The target was FlgN, a flagella synthesis protein from Castellaniella sp. The site was an extended, mostly helical surface on which hydrophobic patches lay among charged and amide side chains. The binder was a 66-residue minibinder with two helices joined by a loop. All structures and binding outcomes were computed, not measured.

Target sequence: MNIPSVLQHAISRQAQLLKKFIEFLESETDALSQAPDPQTLSQLGLRKKEFASRLAELDEQRTEALLAAGSDDIDATLNLFCEHDPALQQAVTHWRQLVRQARRINVRNGEILLALNQHNQKALQILQAQHGTSLYNAQGRLAPAGQSPDTPG

Starting binder, the initial lead: MSLEEKQELIEKLFKEMKEEADSDDDDDGSGGEMKKFLKNLAITLLMPENYIEIIEAIKKIRKGIN

This is the structural model for those sequences.
């Protein structure tokens, strides 16, 4: 088995998976924009975790192949193989473009979800304050009772 | 760890991740982009869990449970 063929196969498998992941990430954007319920968010998270685990497994294979080539500098090793193999260089360039695209969409989706979390945290704080206010009023501890809306005069 | 502390940590990690994504040479040719992406995914995977916990806390208040 030769190292350049193993590398090109691993990189091509990652690229195929990344294309599917980009489609998922775009569907995640749509779902997040529609005020998702907790079940939808749980399903999106589980699917994203599955993609992440599969990508990590494939990247371990690429890393192991590069380390087996005898250098602990896997990035330099990959570049050296690309210098001697135009097909591998083309596959690596395409793979890097897909990684960058997926990263950009995931950051954008993260911004949407973080904004949702921030708004929900504010809503929780308001409800906690209103719940305490309601308990105070309902308990008749309006010793200042007095804060009934009154008529002028 | 409280819900506010979890949210604060996630916000910090996400901000650091965004600054890292913006700062590096896009085409330096290293394989480190996939490792950065995998870290990116791990950070964003924390967000759905935090969201669900906040929603559950809201539901408890609406039901009058403590």
């Amino acid at each position: 088995m030769n190292i350049p063929s193993v590398l090109q196969h691993a990189i091509s498998r990652q690229a195929q998976l990344l294309k599917k992941f980009i489609e998922f990430l775009e569907s995640e954007t749509d779902a997040l924009s529609q005020a998702p319920d907790p079940q939808t968010l749980s399903q999106l998270g589980l699917r994203k975790k599955e993609f992440a685990s599969r990508l990590a497994e494939l990247d371990e294979q690429r890393t192991e192949a590069l380390l087996a080539a005898g250098s602990d500098d896997i990035d330099a090793t990959l570049n050296l193989f690309c210098e001697h193999d135009p097909a591998l260089q083309q596959a690596v360039t395409h793979w890097r473009q897909l990684v960058r695209q997926a990263r950009r969409i995931n950051v954008r989706n993260g911004e949407i979800l973080l904004a949702l979390n921030q708004h929900n945290q504010k809503a929780l704080q308001i409800l906690q304050a209103q719940h305490g206010t309601s308990l105070y009023n309902a308990q008749g501890r309006l010793a200042p009772a007095g804060q009934s809306p009154d008529t002028p005069g | 760890m409280s819900l506010e502390e979890k949210q604060e940590l996630i916000e910090k990690l996400f901000k650091e991740m965004k600054e890292e994504a913006d700062s590096d040479d896009d085409d330096d040719g290293s394989g480190g982009e996939m490792k950065k992406f995998l870290k990116n995914l791990a950070i964003t995977l924390l967000m759905p869990e935090n969201y669900i916990e906040i929603i559950e806390a809201i539901k408890k208040i609406r039901k009058g449970i403590n």

The first mutant was Met34Tyr/Met47Asn/Ile52Met. In the binder's second helix, Met34 lay against target Asp59 and Trp95, Met47 against Gly110, Leu113 and Leu114, and Ile52 against Ser42. The substitutions were predicted to hurt binding severely. No reliable complex emerged, perhaps because tyrosine crowded its site or asparagine covered the leucines poorly.

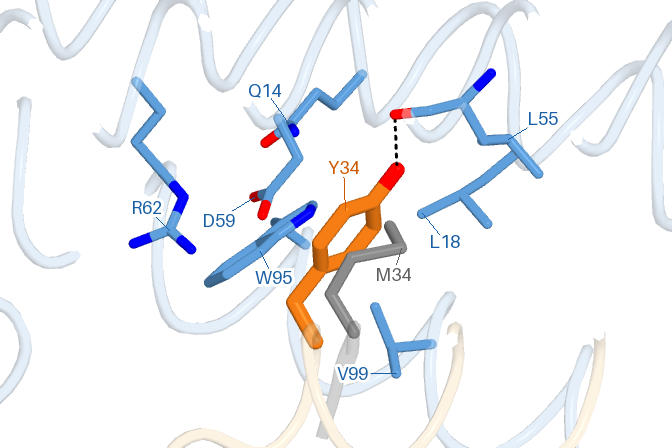
Met34Tyr near target Asp59 and Trp95, with the old side chain gray, the new one orange and target residues blue. Here and below, any dashes link polar atoms that lie close in one sampled model; a bond that most other predictions lack is treated as absent in the text.

Glu11Ser/Phe14Asn/Ser30Glu altered the first helix and loop. Glu11 hydrogen-bonded to target Gln118, Phe14 covered Val107, Gly110, Glu111 and Leu114, and Ser30 grazed Asp75 and Arg96. According to the model, binding decreased sharply. The binder could not be placed with confidence, plausibly because small polar asparagine could not replace the aromatic ring.

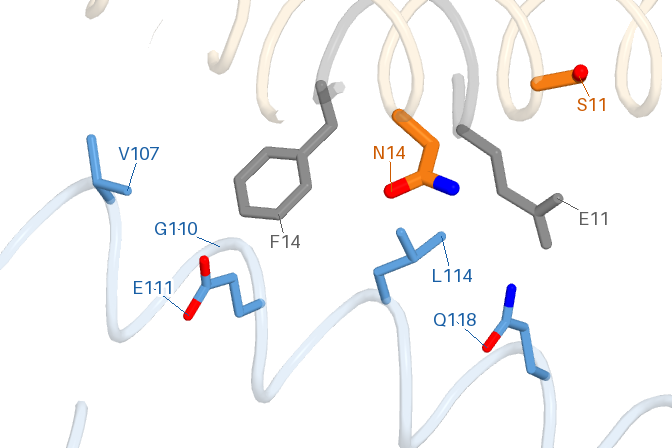
Phe14Asn and Glu11Ser with target Val107, Leu114 and Gln118.

In Leu41Lys/Ile52Ala, the original leucine sat against target Phe21, Lys48 and Ala52, and the isoleucine against Ser42. Binding was expected to be far weaker than the current lead's. The binding mode became uncertain. Lysine would have brought positive charge into a largely nonpolar site beside target Lys48, a likely penalty.

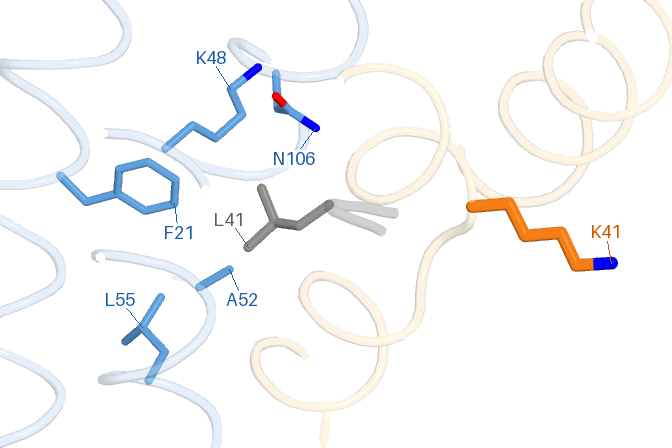
Leu41Lys, overlaid on the lead's pose, with target Phe21, Lys48 and Ala52.

Lys36Asp/Leu41Trp/Met47Thr changed Lys36, which had no persistent target contact, along with the Leu41 and Met47 packing positions. It appeared to impair predicted binding greatly. Again no dependable complex formed. Tryptophan may have been too large for the space by target Phe21, or threonine too short to cover Leu113 and Leu114.

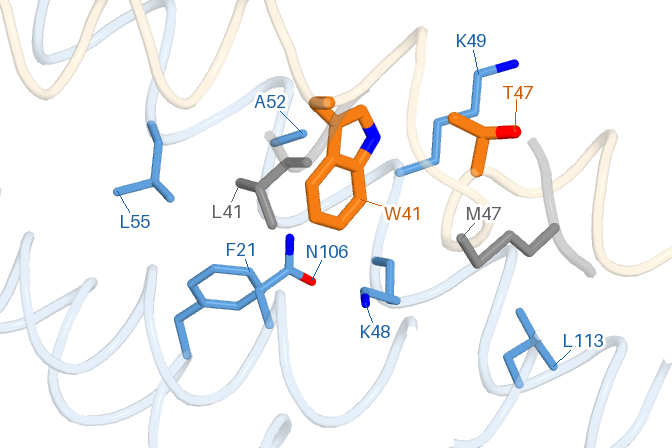
Leu41Trp and Met47Thr with target Phe21, Lys48 and Leu113.

Lys18Asp/Ile54Glu replaced a lysine salt-bridged to target Glu111 and an isoleucine resting on Asn120, Gln121 and Leu124. In this comparison, the current lead remained the better predicted binder. Glu54 hydrogen-bonded to target Asn117, Asn120 and Gln121, but the salt bridge disappeared, as did Met47's backbone bond to Asn117. Placing an acid near Glu111 probably contributed to the decline.

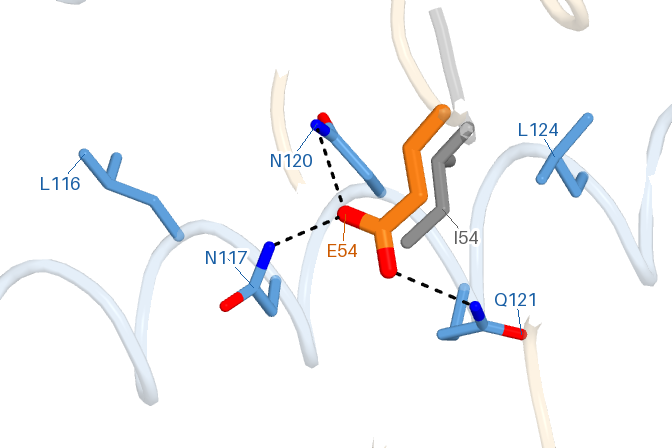
Ile54Glu with target Asn117, Asn120, Gln121 and Leu124.

Next came Leu38Phe/Ile54Leu/Ile58Leu. Leu38 contacted target Leu55 and Ala56, while both isoleucines met Leu124 and Ile58 also reached Leu127. The combination was predicted to hurt binding. Phe38 extended to target Asp59, which lost its salt bridge with binder Lys35. Leu54 left target Leu124 and Leu58 left Leu127, suggesting that even isomeric swaps could disturb the fit.

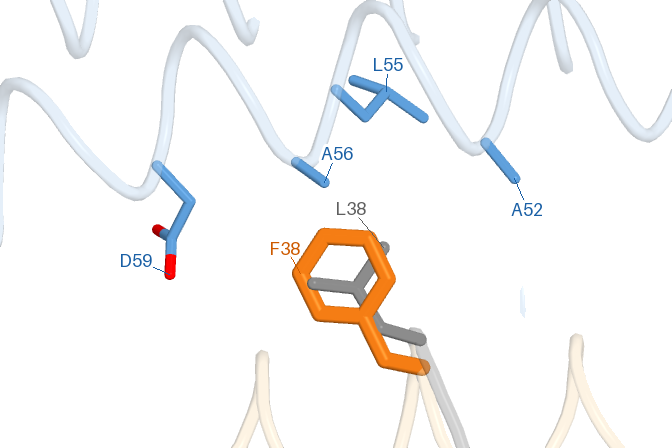
Leu38Phe with target Leu55, Ala56 and Asp59.

Ile52Val/Ala57Thr involved residues touching target Ser42 and Leu124, respectively. The model indicated that binding was essentially unaffected. Val52 shifted to target Pro38 and Thr57 stayed on Leu124, so both sites seemed to accept modest changes in size.

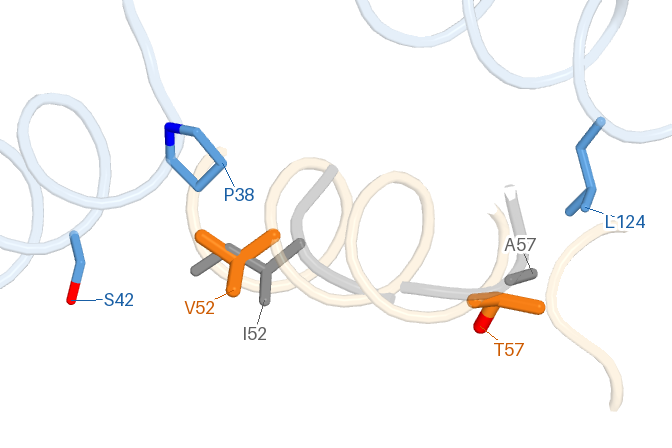
Ile52Val and Ala57Thr with target Pro38, Ser42 and Leu124.

In Met17Glu/Asp27Gln, the first-helix methionine only brushed target Val107, and the loop aspartate had no lasting partner. Expected binding was on par with the current lead's. Glu17 formed a salt bridge with target Arg103, while Gln27 remained free. An exposed ion pair may have gained little over contact with water.

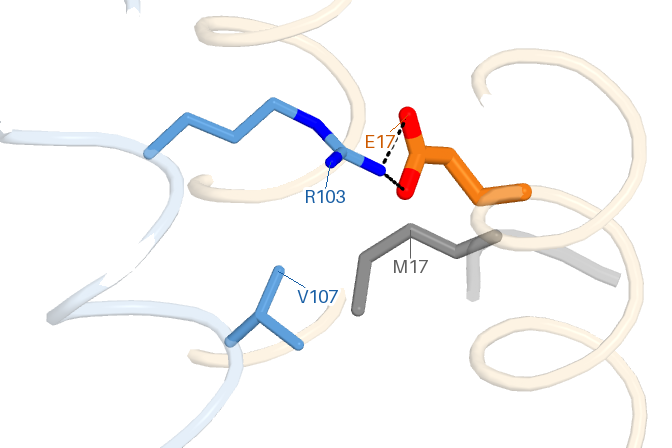
Met17Glu with target Arg103 and Val107.

Glu33Leu/Phe37His changed the start of the second helix, where Glu33 leaned on target Arg100 and Phe37 nestled among Phe21, Val99, Ala102 and Arg103. Modelled binding appeared to suffer heavily. No credible pose was found. The smaller, more polar histidine was probably a poor match for this hydrophobic pocket, although its effect was not isolated.

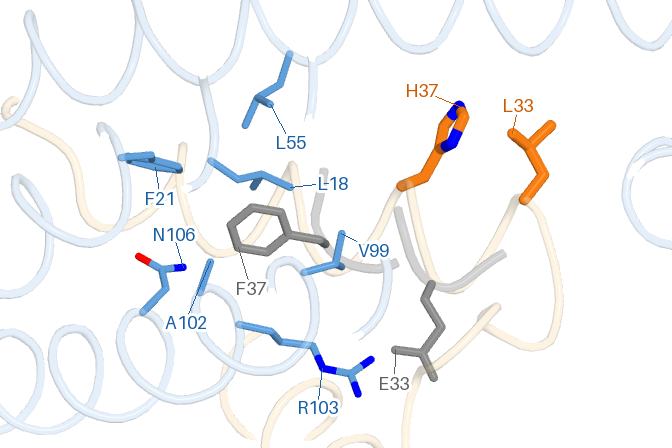
Phe37His and Glu33Leu, overlaid on the lead's pose, with target Phe21, Val99 and Arg103.

Asp26Trp/Ile54Leu/Ala57Phe replaced an unengaged loop residue and two neighbors of target Leu124. The mutant roughly matched the current lead in predicted binding. Trp26 reached target Arg100 and Arg103, and Phe57 lay on Leu124, which Leu54 again left. Binder Glu11 and Gly31 lost hydrogen bonds, so gains and losses may have cancelled.

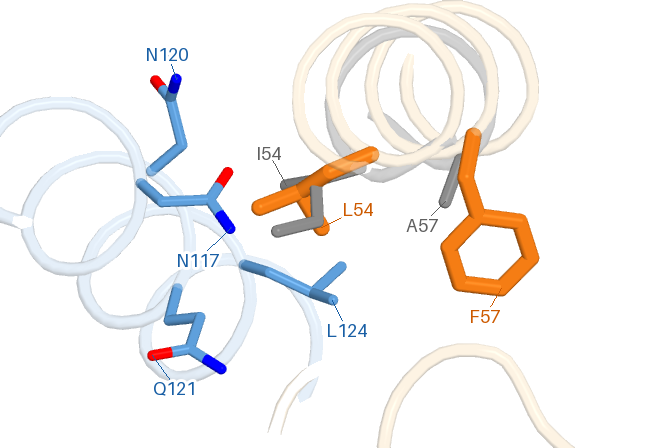
Ile54Leu and Ala57Phe with target Asn120, Gln121 and Leu124.

Phe14Met/Asn40Tyr exchanged the ring spanning target Val107 to Leu114 and an asparagine hydrogen-bonded to Asn106. It was predicted to hurt binding badly. Met14 retained only target Gly110, Tyr40 scarcely met Asn106, and binder Thr44 also lost its bond to Asn106. Reduced packing and the loss of these bonds could both have contributed.

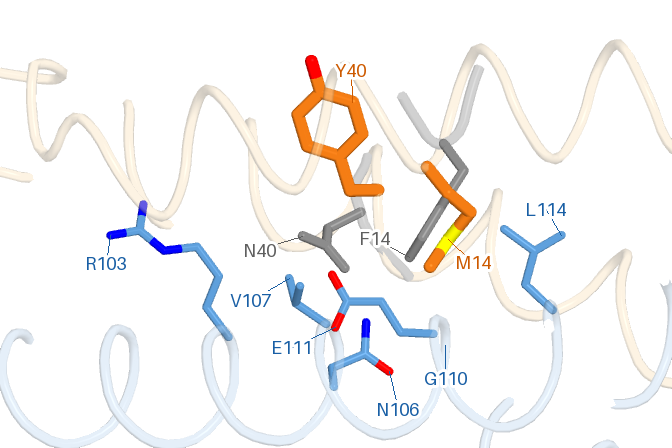
Phe14Met and Asn40Tyr with target Asn106, Gly110 and Leu114.

In Glu4Ile/Asn50Pro, the glutamate hydrogen-bonded to target Gln125 and the asparagine skimmed Asn117. According to the model, binding was about unchanged. Both new residues made only glancing contact, suggesting that the Gln125 bond was dispensable. Proline usually disrupts helices, but carried no evident cost here.

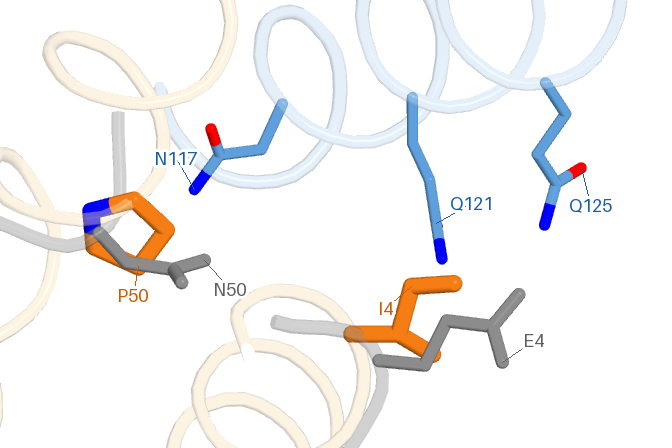
Glu4Ile and Asn50Pro with target Asn117, Gln121 and Gln125.

Glu33Ile/Asn40Asp/Ile61Val altered residues that contacted target Arg100, Asn106 and the Leu127/Gln128/His131 patch, respectively. Binding was expected to be stronger than the current lead's, and this mutant became the new lead. Ile33 added packing on target Val99, and both Asp40 and binder Asp24 formed salt bridges with Arg103. Val61 kept target Leu127 and His131. Added nonpolar contact and charge pairing were plausible causes, but could not be separated.

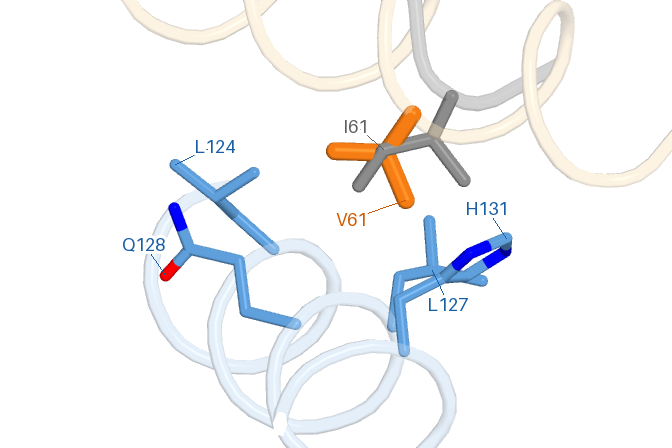
Ile61Val with target Leu127, Gln128 and His131.

Pro48Ile/Tyr51Leu changed the middle of the second helix, where Pro48 touched target Leu113 and Tyr51 lay on target Leu41, Leu116 and Asn117. It appeared to improve predicted binding and was carried forward as the lead. Ile48 bridged target Leu41, Gly45 and Leu113. Leu51 kept the tyrosine's packing partners and added Asn120 and a backbone hydrogen bond to Asn117. Binder Glu49 also paired with target Lys49. The aliphatic pair probably filled this leucine-rich surface better, and removing proline may have steadied the helix.

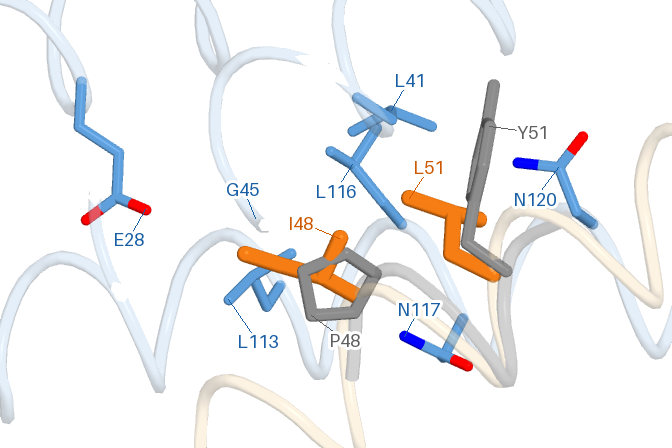
Tyr51Leu and Pro48Ile with target Leu41, Leu113, Leu116 and Asn117.

In Ser30Arg/Arg62Trp, the loop serine grazed target Arg96 and the arginine rested on Leu127. The mutant and the current lead were evenly matched in the predictions. Arg30 only brushed target Asp75, and Trp62 kept Leu127 without finding new partners, so the added bulk apparently went unused.

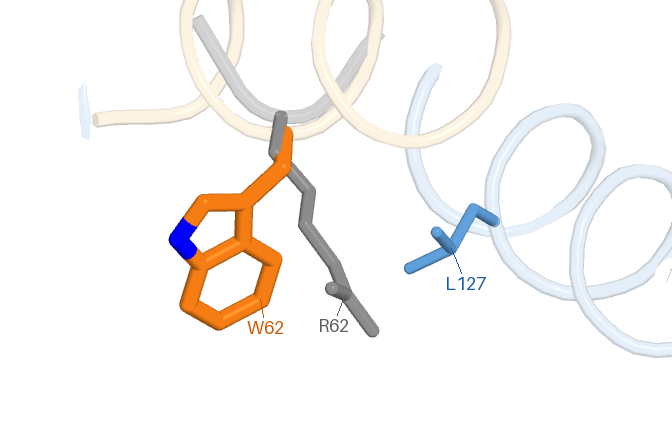
Arg62Trp with target Leu127.

Glu20Arg/Ala21Gly/Glu56Thr concerned marginal contacts, with target Arg103 and Val107 for the first-helix pair and Pro38 for Glu56. It was not predicted to change binding appreciably. The new residues remained peripheral. Binder Asp24 lost its salt bridge with target Arg103, suggesting that this pairing was not essential.

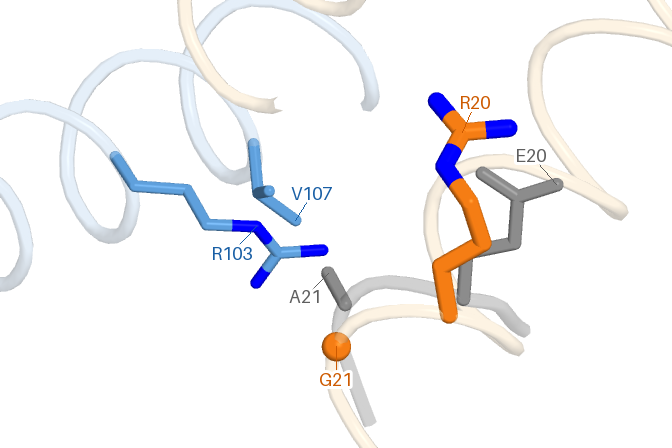
Ala21Gly and Glu20Arg with target Arg103 and Val107.

In Ala21Ile/Ile52Leu, the alanine lay just within reach of target Arg103 and Val107, and the isoleucine sat on target Leu41 and Ser42. The model left binding about where it was. Ile21 engaged both its neighbors and Leu52 added target Pro38, but binder Ile48 and Ile55 lost packing. Contact seemed to be redistributed more than increased.

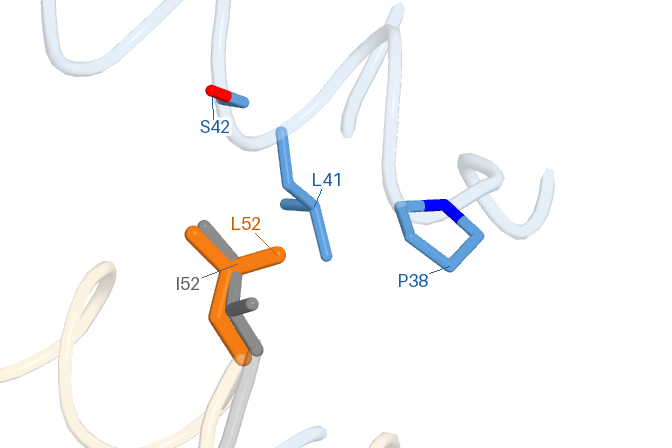
Ile52Leu with target Pro38, Leu41 and Ser42.

Lys35Leu/Ile48Ala/Ile58Val replaced the salt-bridge partner of target Asp59, the isoleucine spanning target Leu41, Gly45 and Leu113, and another on Asn120 and Leu124. Expected binding was comparable to the current lead's. Leu35 and Ala48 made only faint contact, and Val58 kept only Leu124. The contacts did not explain this tolerance, which cautioned against crediting the earlier gain to Ile48's packing alone.

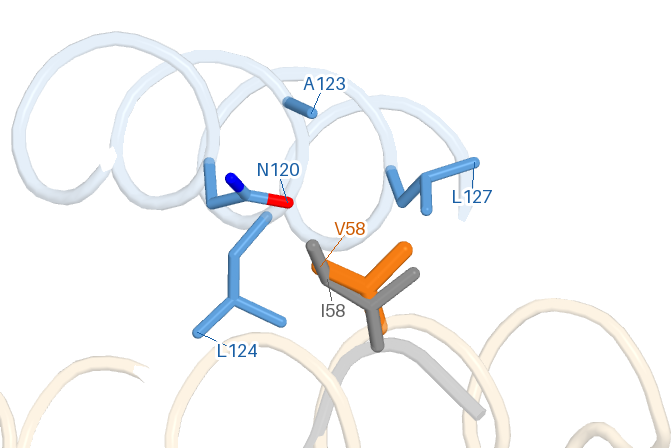
Ile58Val with target Asn120 and Leu124.

In Asp27Leu/Leu38Phe/Met47Glu, Asp27 grazed target Arg100, Leu38 touched Ala52 and Ala56, and Met47 covered Gly110, Leu113 and Leu114. It appeared to have little effect on predicted binding. Leu27 made no stable contact, and Phe38 lay on target Leu55 and Ala56. Glu47 lost Leu114 but kept Gly110, Leu113 and the backbone bond to Asn117, suggesting that side-chain reach mattered more here than strict hydrophobicity.

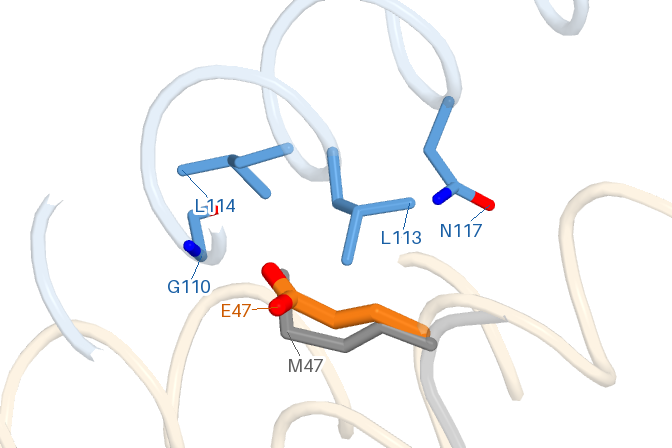
Met47Glu with target Gly110, Leu113, Leu114 and Asn117.

The best design overall carried Glu33Ile/Asn40Asp/Pro48Ile/Tyr51Leu/Ile61Val. It was predicted to bind better than the starting design, with a confidently modelled interface.

Final binder: MSLEEKQELIEKLFKEMKEEADSDDDDDGSGGIMKKFLKDLAITLLMIENLIEIIEAIKKVRKGIN

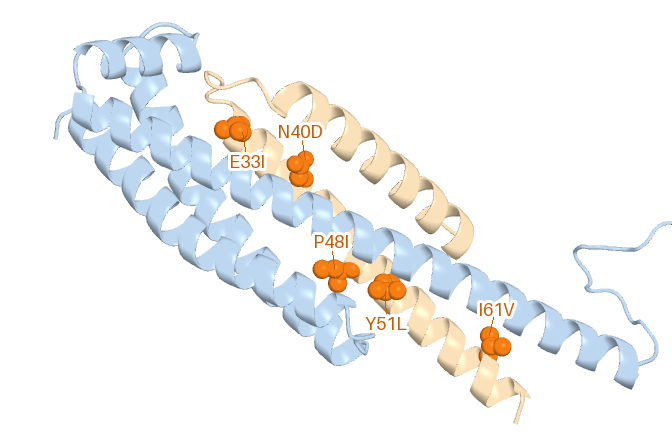
The final complex, with the target pale blue, the binder pale orange and side chains that differ from the start as orange spheres.

Overall, the predictions favored a hydrophobic core of binder Phe37 and Leu41 against target Phe21, with Phe14 over target Gly110 and Leu114. Every mutant that altered one of these fared far worse, although each carried other substitutions. The best design also placed methionine at binder position 34 against target Trp95, a long side chain at 47 over Leu113, and aliphatic residues at 33 near Val99 and at 48 and 51 on the leucine-rich patch. Aliphatic residues at 54, 58 and 61 continued the interface along the target helix from Asn120 to Leu127.

Around this core, the predictions favored Asp40 opposite target Arg103, Lys18 opposite Glu111, and hydrogen bonds to Asn106 and Asn117. They argued against polar or oversized residues in the core, short polar residues at 47, and an acid facing Glu111. Extra bulk or salt bridges at the margins brought no clear predicted benefit by themselves.